The starting design is a nanobody set against a bacterial DNA alkylation repair protein.

Target sequence: MARHPQPRRARASVVPFVYLLPDHINPAAIEASCLALIRRPERFAKTAVGWILREMSRHNELLVKQFLDRNIQYFSAESLNNAAKYFDKDTRSHYRALRRS

Starting nanobody: QVQLQESGGGLVQAGGSLRLSCAKSGRTGLIILMGWFRQAPGKEREFVAAIFWILGYTNYADSVKGRFTILRDKGMNTAYLQMNSLEPEDTAVYYCAALILFEDATEPDVFWGQGTQVTVSS

Predicted structure:
């Protein structure tokens, strides 16, 4: 475990990266990076996209929906579930159905 | 296990330059981001610069824009922070950080270097 040891350290360990997304990183740069990753076949590349979009959706739900609309064919079930975690039930069902079509 | 090895700190006169390095070693994983934070005595750790690993997009704190440049060498898993036009207020311990996703994980982890002292004298 290579993190800062103390109860508040878990928050401090992730705060810098949460702070960078999406208030301090150009959303276009995040979107371009996600596009490059989601087209790769490797599970971990799709997992990274799922996590990034999930964190992005807390601040820009529309951008995440647009990305899903354009790229749904590249998502695994796992990466979609991660990306859509904070969407309402109807929106999650919509994208799950869209992925299968 | 992941290690981030920092180097390049030291003492420099105001107006001078330094180049920090941060080399990632250990367990293989997908680097999503690497960057630097800094902490002056008695102050909170603050963001300095970050680079998205795949495509090389960069982001900077307003206080360092135009003076600092972050670069990466993907082959060496190393990030660099070129610091020009240094001023006494840049004096701090600089910490490298990396956001890494391992192949068997569902979320990335954050790793920190031990820090390197940068001291800018007038």
């Amino acid at each position: 475990m290579a993190r800062h040891p103390q109860p508040r350290r878990a928050r401090a360990s992730v705060v810098p990266f949460v702070y960078l997304l999406p208030d301090h990183i150009n959303p276009a740069a995040i979107e371009a990076s996600c596009l490059a990753l989601i087209r790769r076949p490797e599970r971990f590349a799709k997992t990274a996209v799922g996590w990034i979009l999930r964190e992005m959706s807390r601040h820009n739900e529309l951008l995440v929906k647009q990305f899903l609309d354009r790229n749904i064919q590249y998502f695994s079930a796992e990466s979609l579930n991660n990306a859509a975690k904070y969407f309402d039930k109807d929106t999650r069902s919509h994208y799950r159905a869209l992925r299968r079509s | 296990q992941v290690q981030l090895q920092e180097s390049g700190g030291g003492l420099v006169q105001a107006g001078g330059s330094l180049r920090l390095s941060c080399a990632k070693s250990g367990r293989t994983g997908l680097i999503i981001l690497m960057g630097w934070f800094r902490q002056a005595p008695g102050k909170e750790r603050e963001f300095v610069a970050a680079i998205f690993w795949i495509l090389g997009y960069t982001n900077y704190a307003d206080s360092v824009k135009g003076r600092f440049t972050i670069l990466r060498d993907k082959g060496m898993n190393t990030a660099y922070l070129q610091m020009n036009s240094l001023e006494p207020e840049d004096t701090a311990v600089y910490y490298c950080a990396a956001l890494i996703l391992f192949e068997d994980a569902t979320e990335p982890d954050v790793f920190w270097g031990q820090g390197t002292q940068v001291t800018v004298s007038s």

Numbering runs sequentially along each chain, not by an antibody scheme. The binder's CDR1 and CDR3 loops share the target's F17, F44 and A48, and CDR3 also reaches R43, W51 and R54. CDR2 lies along the target from H24 to L37, while the framework touches target P16. Every structure and outcome here is computed, with nothing measured at the bench. Each step makes swaps in the current lead, the best design so far, and is compared with it.

## Step 1: L33I

Problem: Does L33I damage binding to the target?

Solution: It doesn't; predicted binding is stable. Leucine and isoleucine at this CDR1 position both rest against target F17, so moving the branch seems to matter little. The starting design remains the current lead.

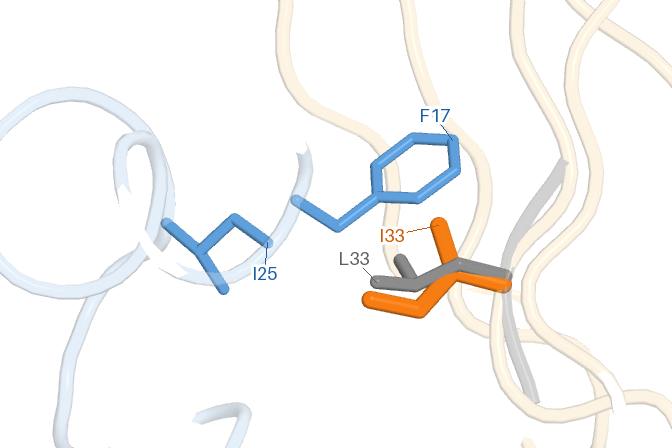
L33I beside target F17 and I25, with the old side chain gray, the new one orange and target residues blue. Only one of the repeated predictions is pictured each time, with dashes for its possible hydrogen bonds; a bond that most other predictions lack is treated as absent in the text.

## Step 2: F102V/D109E

Problem: Is F102V/D109E a gain, a loss or a wash?

Solution: A predicted loss, so both swaps are dropped. In CDR3, F102 only grazes target F44, and D109 has no steady partner. The variant cannot be placed confidently, and these sparse contacts do not explain why.

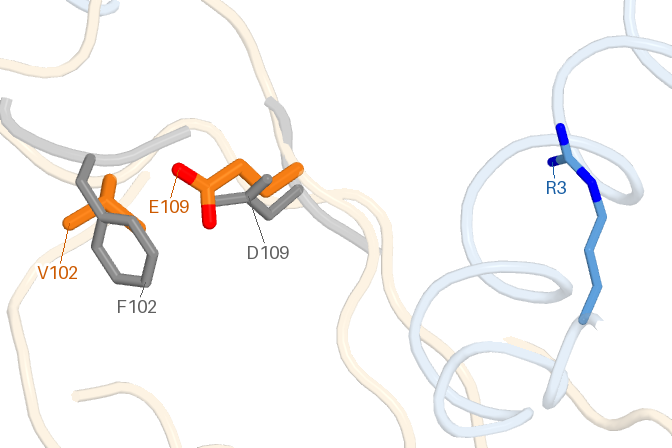
F102V/D109E with target R3.

## Step 3: L30I

Problem: How does L30I alter the interaction with the target?

Solution: The modelled interaction is diminished, and L30 stays. This CDR1 leucine leans on target F44, whereas the isoleucine variant has no reliable pose. Branching nearer the backbone may suit the loop poorly.

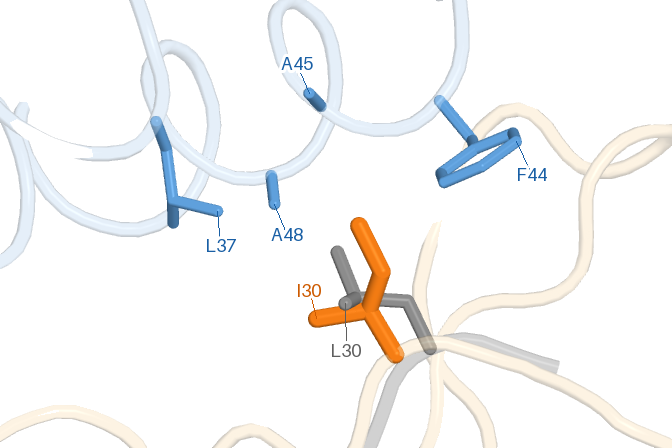
L30I with target L37, F44, A45 and A48.

## Step 4: E103D

Problem: Can you tell whether E103D damages the interface?

Solution: Predicted binding holds, and the current lead is unchanged. Both CDR3 residues touch target F44 and hydrogen-bond to target R43 through their backbone, which may be why shortening is tolerated. The pose shifts, with CDR2 losing target I30 and A36 while binder E107 settles against target R54.

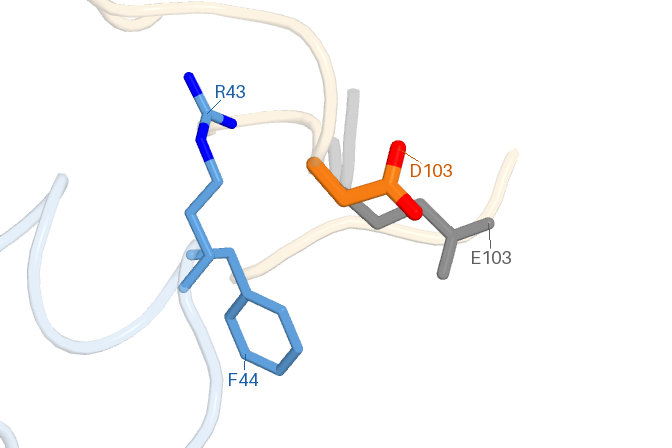
E103D with target R43 and F44.

## Step 5: I54E

Problem: How does I54E change binding?

Solution: It boosts predicted binding and gives a new current lead. The CDR2 isoleucine touches target L37. Glutamate keeps that contact and adds a salt bridge to target R40. It probably suits this spot because it offers both a carbon stem for the leucine and a negative tip for the arginine.

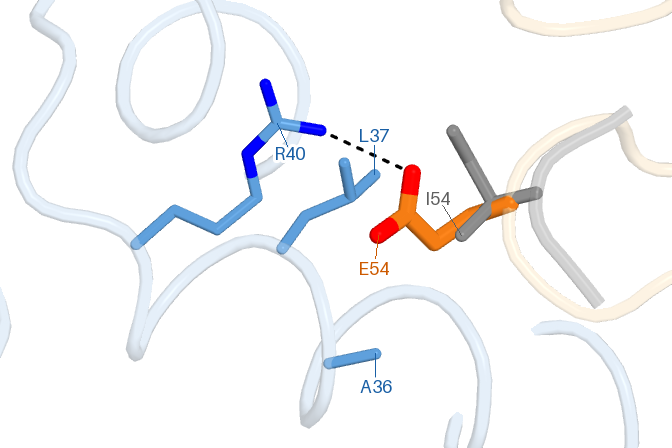
I54E with target A36, L37 and R40.

## Step 6: L101I/F102L

Problem: Does L101I/F102L damage binding?

Solution: It doesn't; predicted binding improves, and both swaps carry forward. In CDR3, I101 keeps the leucine's contacts with target F44 and T47 but gives up A48. Position 102 still only brushes target F44. Further along, binder E107 gains a salt bridge and P108 a backbone hydrogen bond, both to target R11. The loop may sit better, though neither swap can be credited alone.

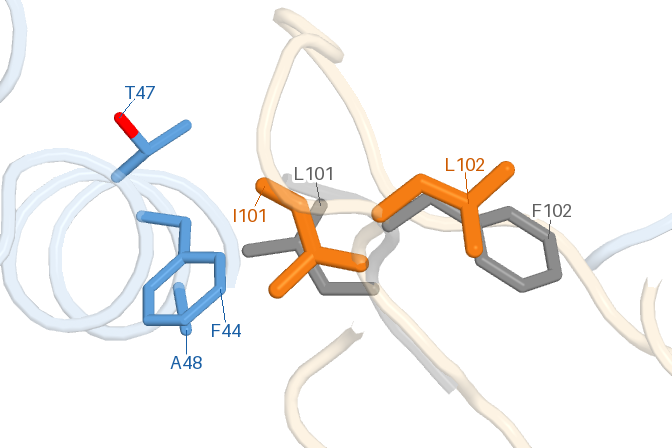
L101I/F102L with target F44, T47 and A48.

## Step 7: L33E

Problem: Gain, loss or wash for L33E?

Solution: A predicted wash, so L33 stays. Glutamate lies against target F17 as leucine does, but its charge finds no partner. Elsewhere, binder F37 loses target P16, binder F52 loses target I25, and D109 replaces E107 in packing against target R11.

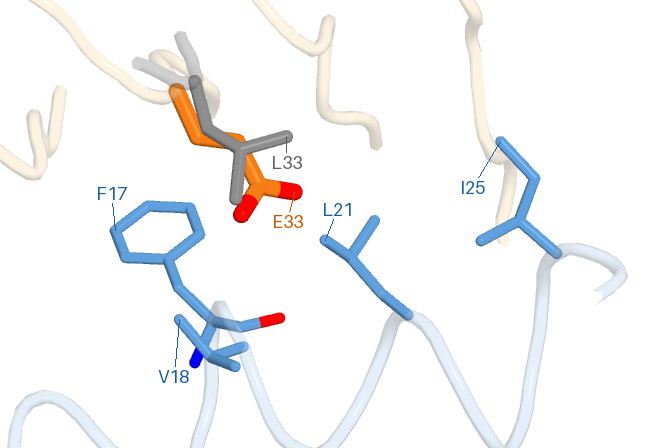
L33E with target F17, V18, L21 and I25.

## Step 8: N59S

Problem: How does N59S alter the interaction?

Solution: The computed interaction is about the same, and the swap is not kept. Serine preserves this CDR2 position's hydrogen bond to the backbone of target H24 but no longer reaches target I25. Binder D109 also loses a hydrogen bond to target S13. A smaller polar side chain seems sufficient here.

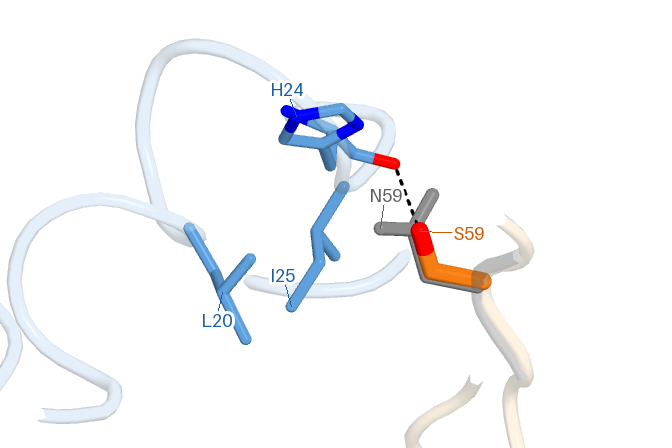
N59S with target L20, H24 and I25.

## Step 9: F52Y

Problem: Can you tell whether F52Y damages the interface?

Solution: Yes, predicted binding suffers, and F52 stays. The CDR2 ring moves from target I25 to I30, and CDR3 loses its hydrogen bond and a salt bridge to target R11. Tyrosine's added hydroxyl may fit poorly among these nonpolar side chains.

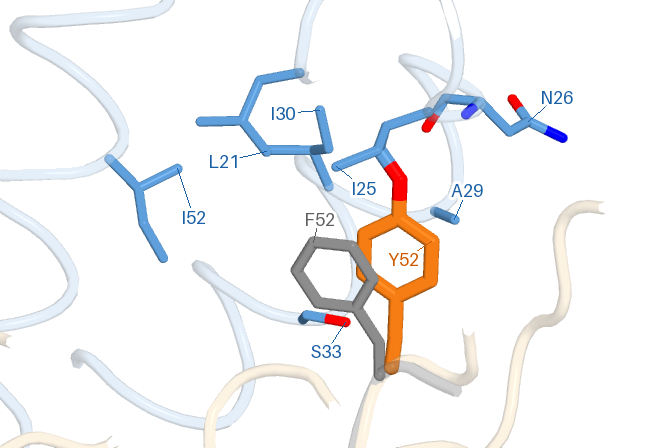
F52Y with target L21, I25, A29 and I30.

## Step 10: F52M

Problem: Briefly, how does F52M change binding?

Solution: It boosts predicted binding, and M52 joins the current lead. Phenylalanine touches target I25, while methionine reaches both I25 and I30, and binder L33 gains target L21. A flexible nonpolar chain probably follows this surface better than a rigid ring. The gain comes even though binder E107 loses target R11 and binder F37 loses target P16.

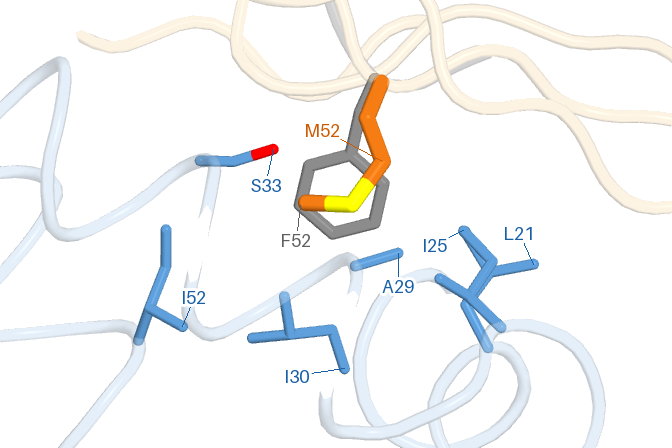
F52M with target L21, I25, A29 and I30.

## Step 11: L99A/D109E

Problem: Does L99A/D109E damage binding?

Solution: It does; predicted binding suffers, and the pair is discarded. In CDR3, L99 sits against target F17 and W51, but alanine merely skims W51. Position 109 has no steady partner before or after. Lost packing against the two rings is the likelier cause, though the swaps are not separated.

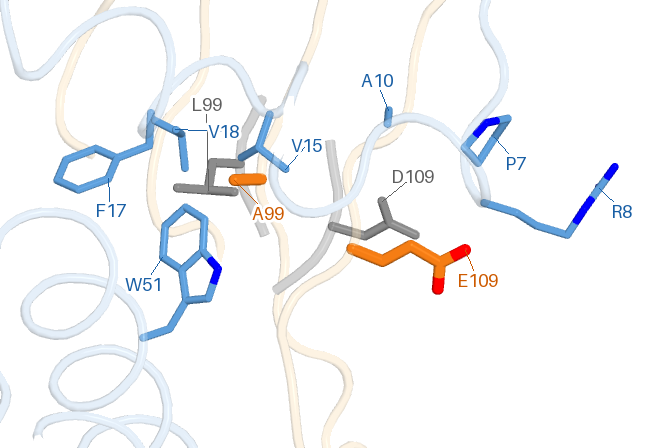
L99A/D109E with target V15, F17, V18 and W51.

## Step 12: I32L/L33E

Problem: Is I32L/L33E a gain, a loss or a wash?

Solution: A predicted gain, and both CDR1 swaps carry forward. The pose shifts. Position 32 keeps target A48 and trades target I52 for Y19. Position 33 keeps target F17, trades L21 for V18, and now hydrogen-bonds to the backbone of V18 and Y19. Binder T28 gains target F44, and framework F37 and F47 meet target P16.

A carboxylate is well suited to accepting bonds from exposed backbone NH groups. Yet L33E alone was neutral in step 7, so any benefit from it may depend on binder L32, M52 or both.

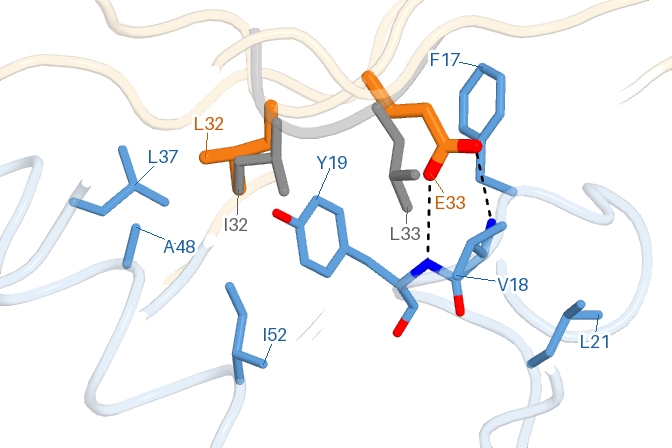
I32L/L33E with target F17, V18, Y19 and A48.

## Step 13: A97P/D109K

Problem: How does A97P/D109K alter the interaction?

Solution: The modelled interaction is essentially unaltered, and neither CDR3 swap is kept. Proline retains alanine's contact with target F17 and adds V15. Lysine forfeits the salt bridge that D109 now makes with target R9. Either that bridge matters little or the two changes offset each other.

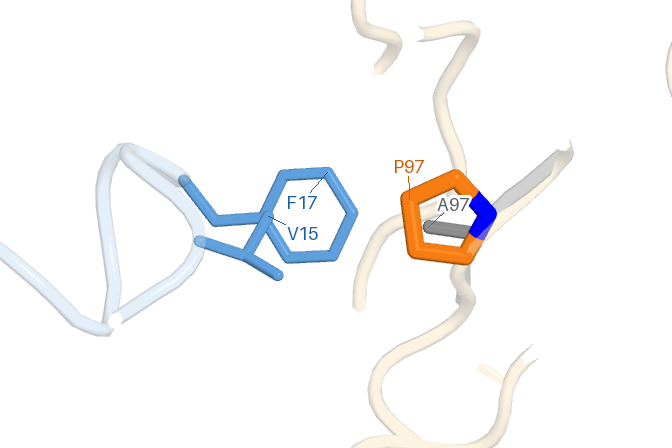
A97P with target V15 and F17.

## Step 14: I31L/M52L

Problem: Can you tell whether I31L/M52L damages the interface?

Solution: Yes, predicted binding suffers, so the current lead stands. CDR1 position 31 has no steady target contact either way. Binder M52 now spans target V18, Y19, A29 and I30, and the shorter leucine misses I30. Lost reach is a plausible cause, though I31L may contribute.

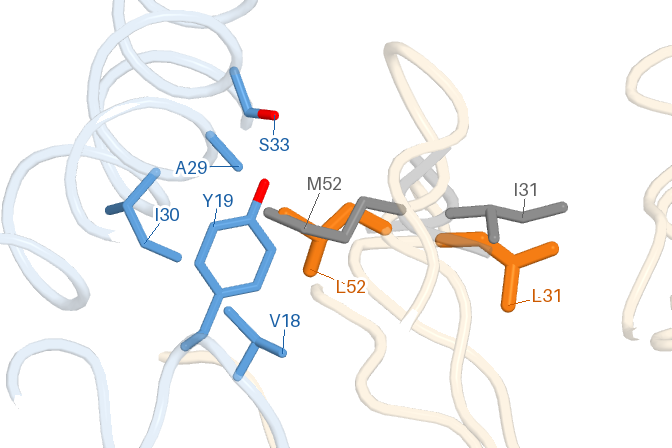
I31L/M52L with target V18, Y19, A29 and I30.

## Step 15: L99F/E107T

Problem: Briefly, how does L99F/E107T change binding?

Solution: It leaves predicted binding about as is, and the pair is set aside. In CDR3, phenylalanine keeps leucine's contacts with target F17, Y19 and L20 and adds W51. Threonine still touches target W51 but cannot make the glutamate's salt bridge to target R54. Extra packing may balance the lost charge pair.

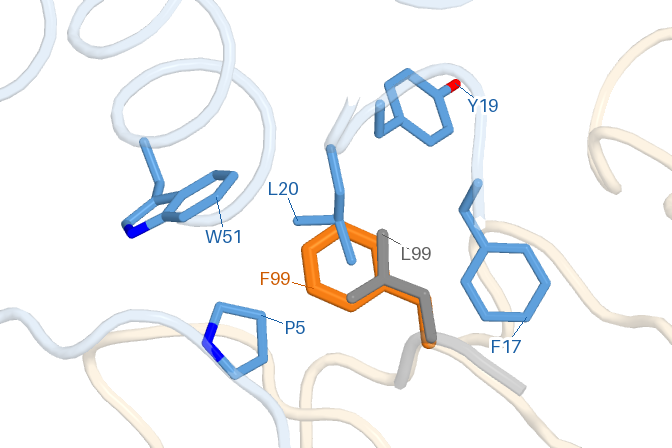
L99F with target F17, Y19, L20 and W51.

## Step 16: E33G

Problem: Does E33G damage binding?

Solution: It does; predicted binding suffers severely, and E33 stays. Without a side chain, this CDR1 position loses its hydrogen bonds to the backbone of target V18 and Y19 and only grazes F17 and L20. The pose shifts, and binder T28, L32 and F37 each lose a contact. The glutamate appears to anchor this arrangement, though glycine may also loosen the loop.

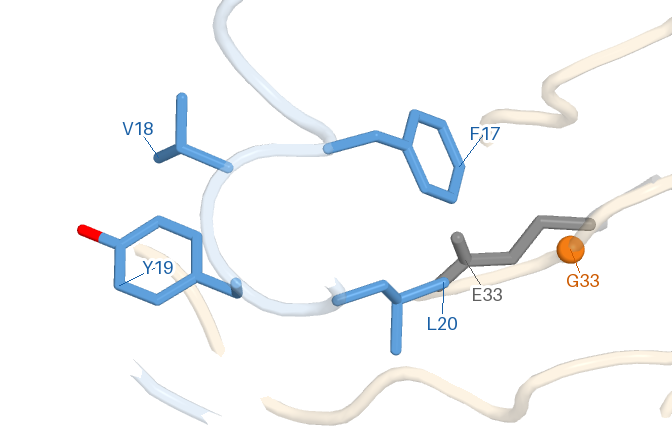
E33G with target F17, V18, Y19 and L20.

## Step 17: E33L/T106G

Problem: Gain, loss or wash for E33L/T106G?

Solution: A predicted loss, and both swaps are dropped. Leucine touches target F17 but cannot make glutamate's hydrogen bonds, and binder T28, L32 and F37 lose the same contacts as in step 16. CDR3 position 106 only skirts target R43 and T47 in either form. The pattern points to the missing glutamate, without ruling out T106G.

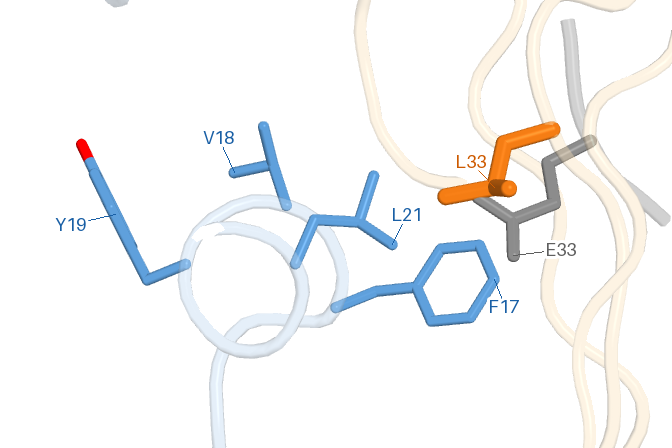
E33L with target F17, V18, Y19 and L21.

## Step 18: G35L

Problem: How does G35L alter the interaction?

Solution: The computed interaction is diminished, and G35 stays. This CDR1 glycine lies just within reach of target F17, while leucine finds no steady contact. Binder E33 loses its hydrogen bond to target Y19, and binder L32 slips off the same residue. The added bulk probably disturbs its neighbors.

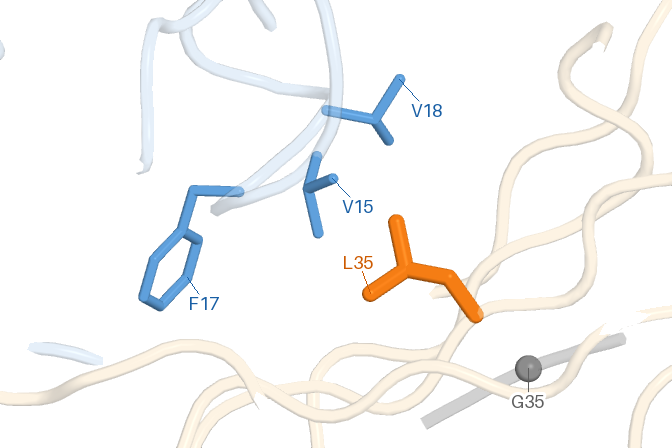
G35L with target V15, F17 and V18.

## The final design

The best design is the one from step 12, carrying I32L/L33E/F52M/I54E/L101I/F102L. It is predicted to bind far better than the start, with a confidently modelled interface.

Final nanobody: QVQLQESGGGLVQAGGSLRLSCAKSGRTGLILEMGWFRQAPGKEREFVAAIMWELGYTNYADSVKGRFTILRDKGMNTAYLQMNSLEPEDTAVYYCAALIILEDATEPDVFWGQGTQVTVSS

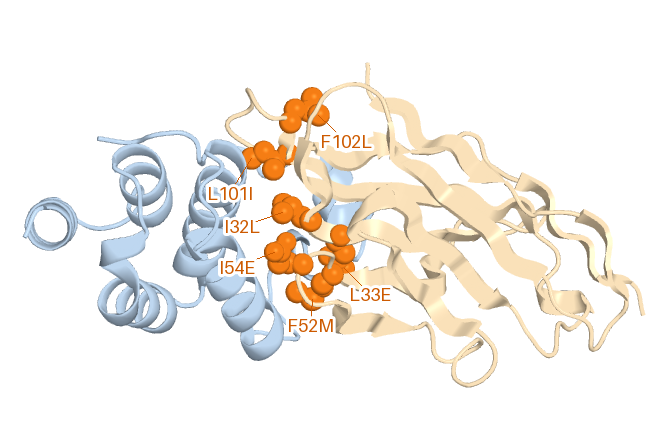
The whole final complex, with the target pale blue, the binder pale orange and side chains that differ from the start as orange spheres.

## What this target wants

The predictions favor nonpolar cover for the target's V15 to L20 stretch, supplied by binder L32, F37, M52 and L99. With L32 and M52 in place, they also favor glutamate at binder position 33, bonded to the backbone of target V18 and Y19.

In CDR2, they favor flexible methionine at 52, reaching target I30, and glutamate at 54, paired with target R40. Binder L30 and I101 cover target F44, while the CDR3 backbone holds target R43. The salt bridges from binder E107 and D109 look more negotiable, although each is removed only alongside another swap.

The predictions argue against glycine at binder position 33, isoleucine at 30, leucine at 35 and tyrosine at 52. Less certainly, since these come from paired swaps, they discourage leucine at 52, alanine at 99 and a return to leucine at 33.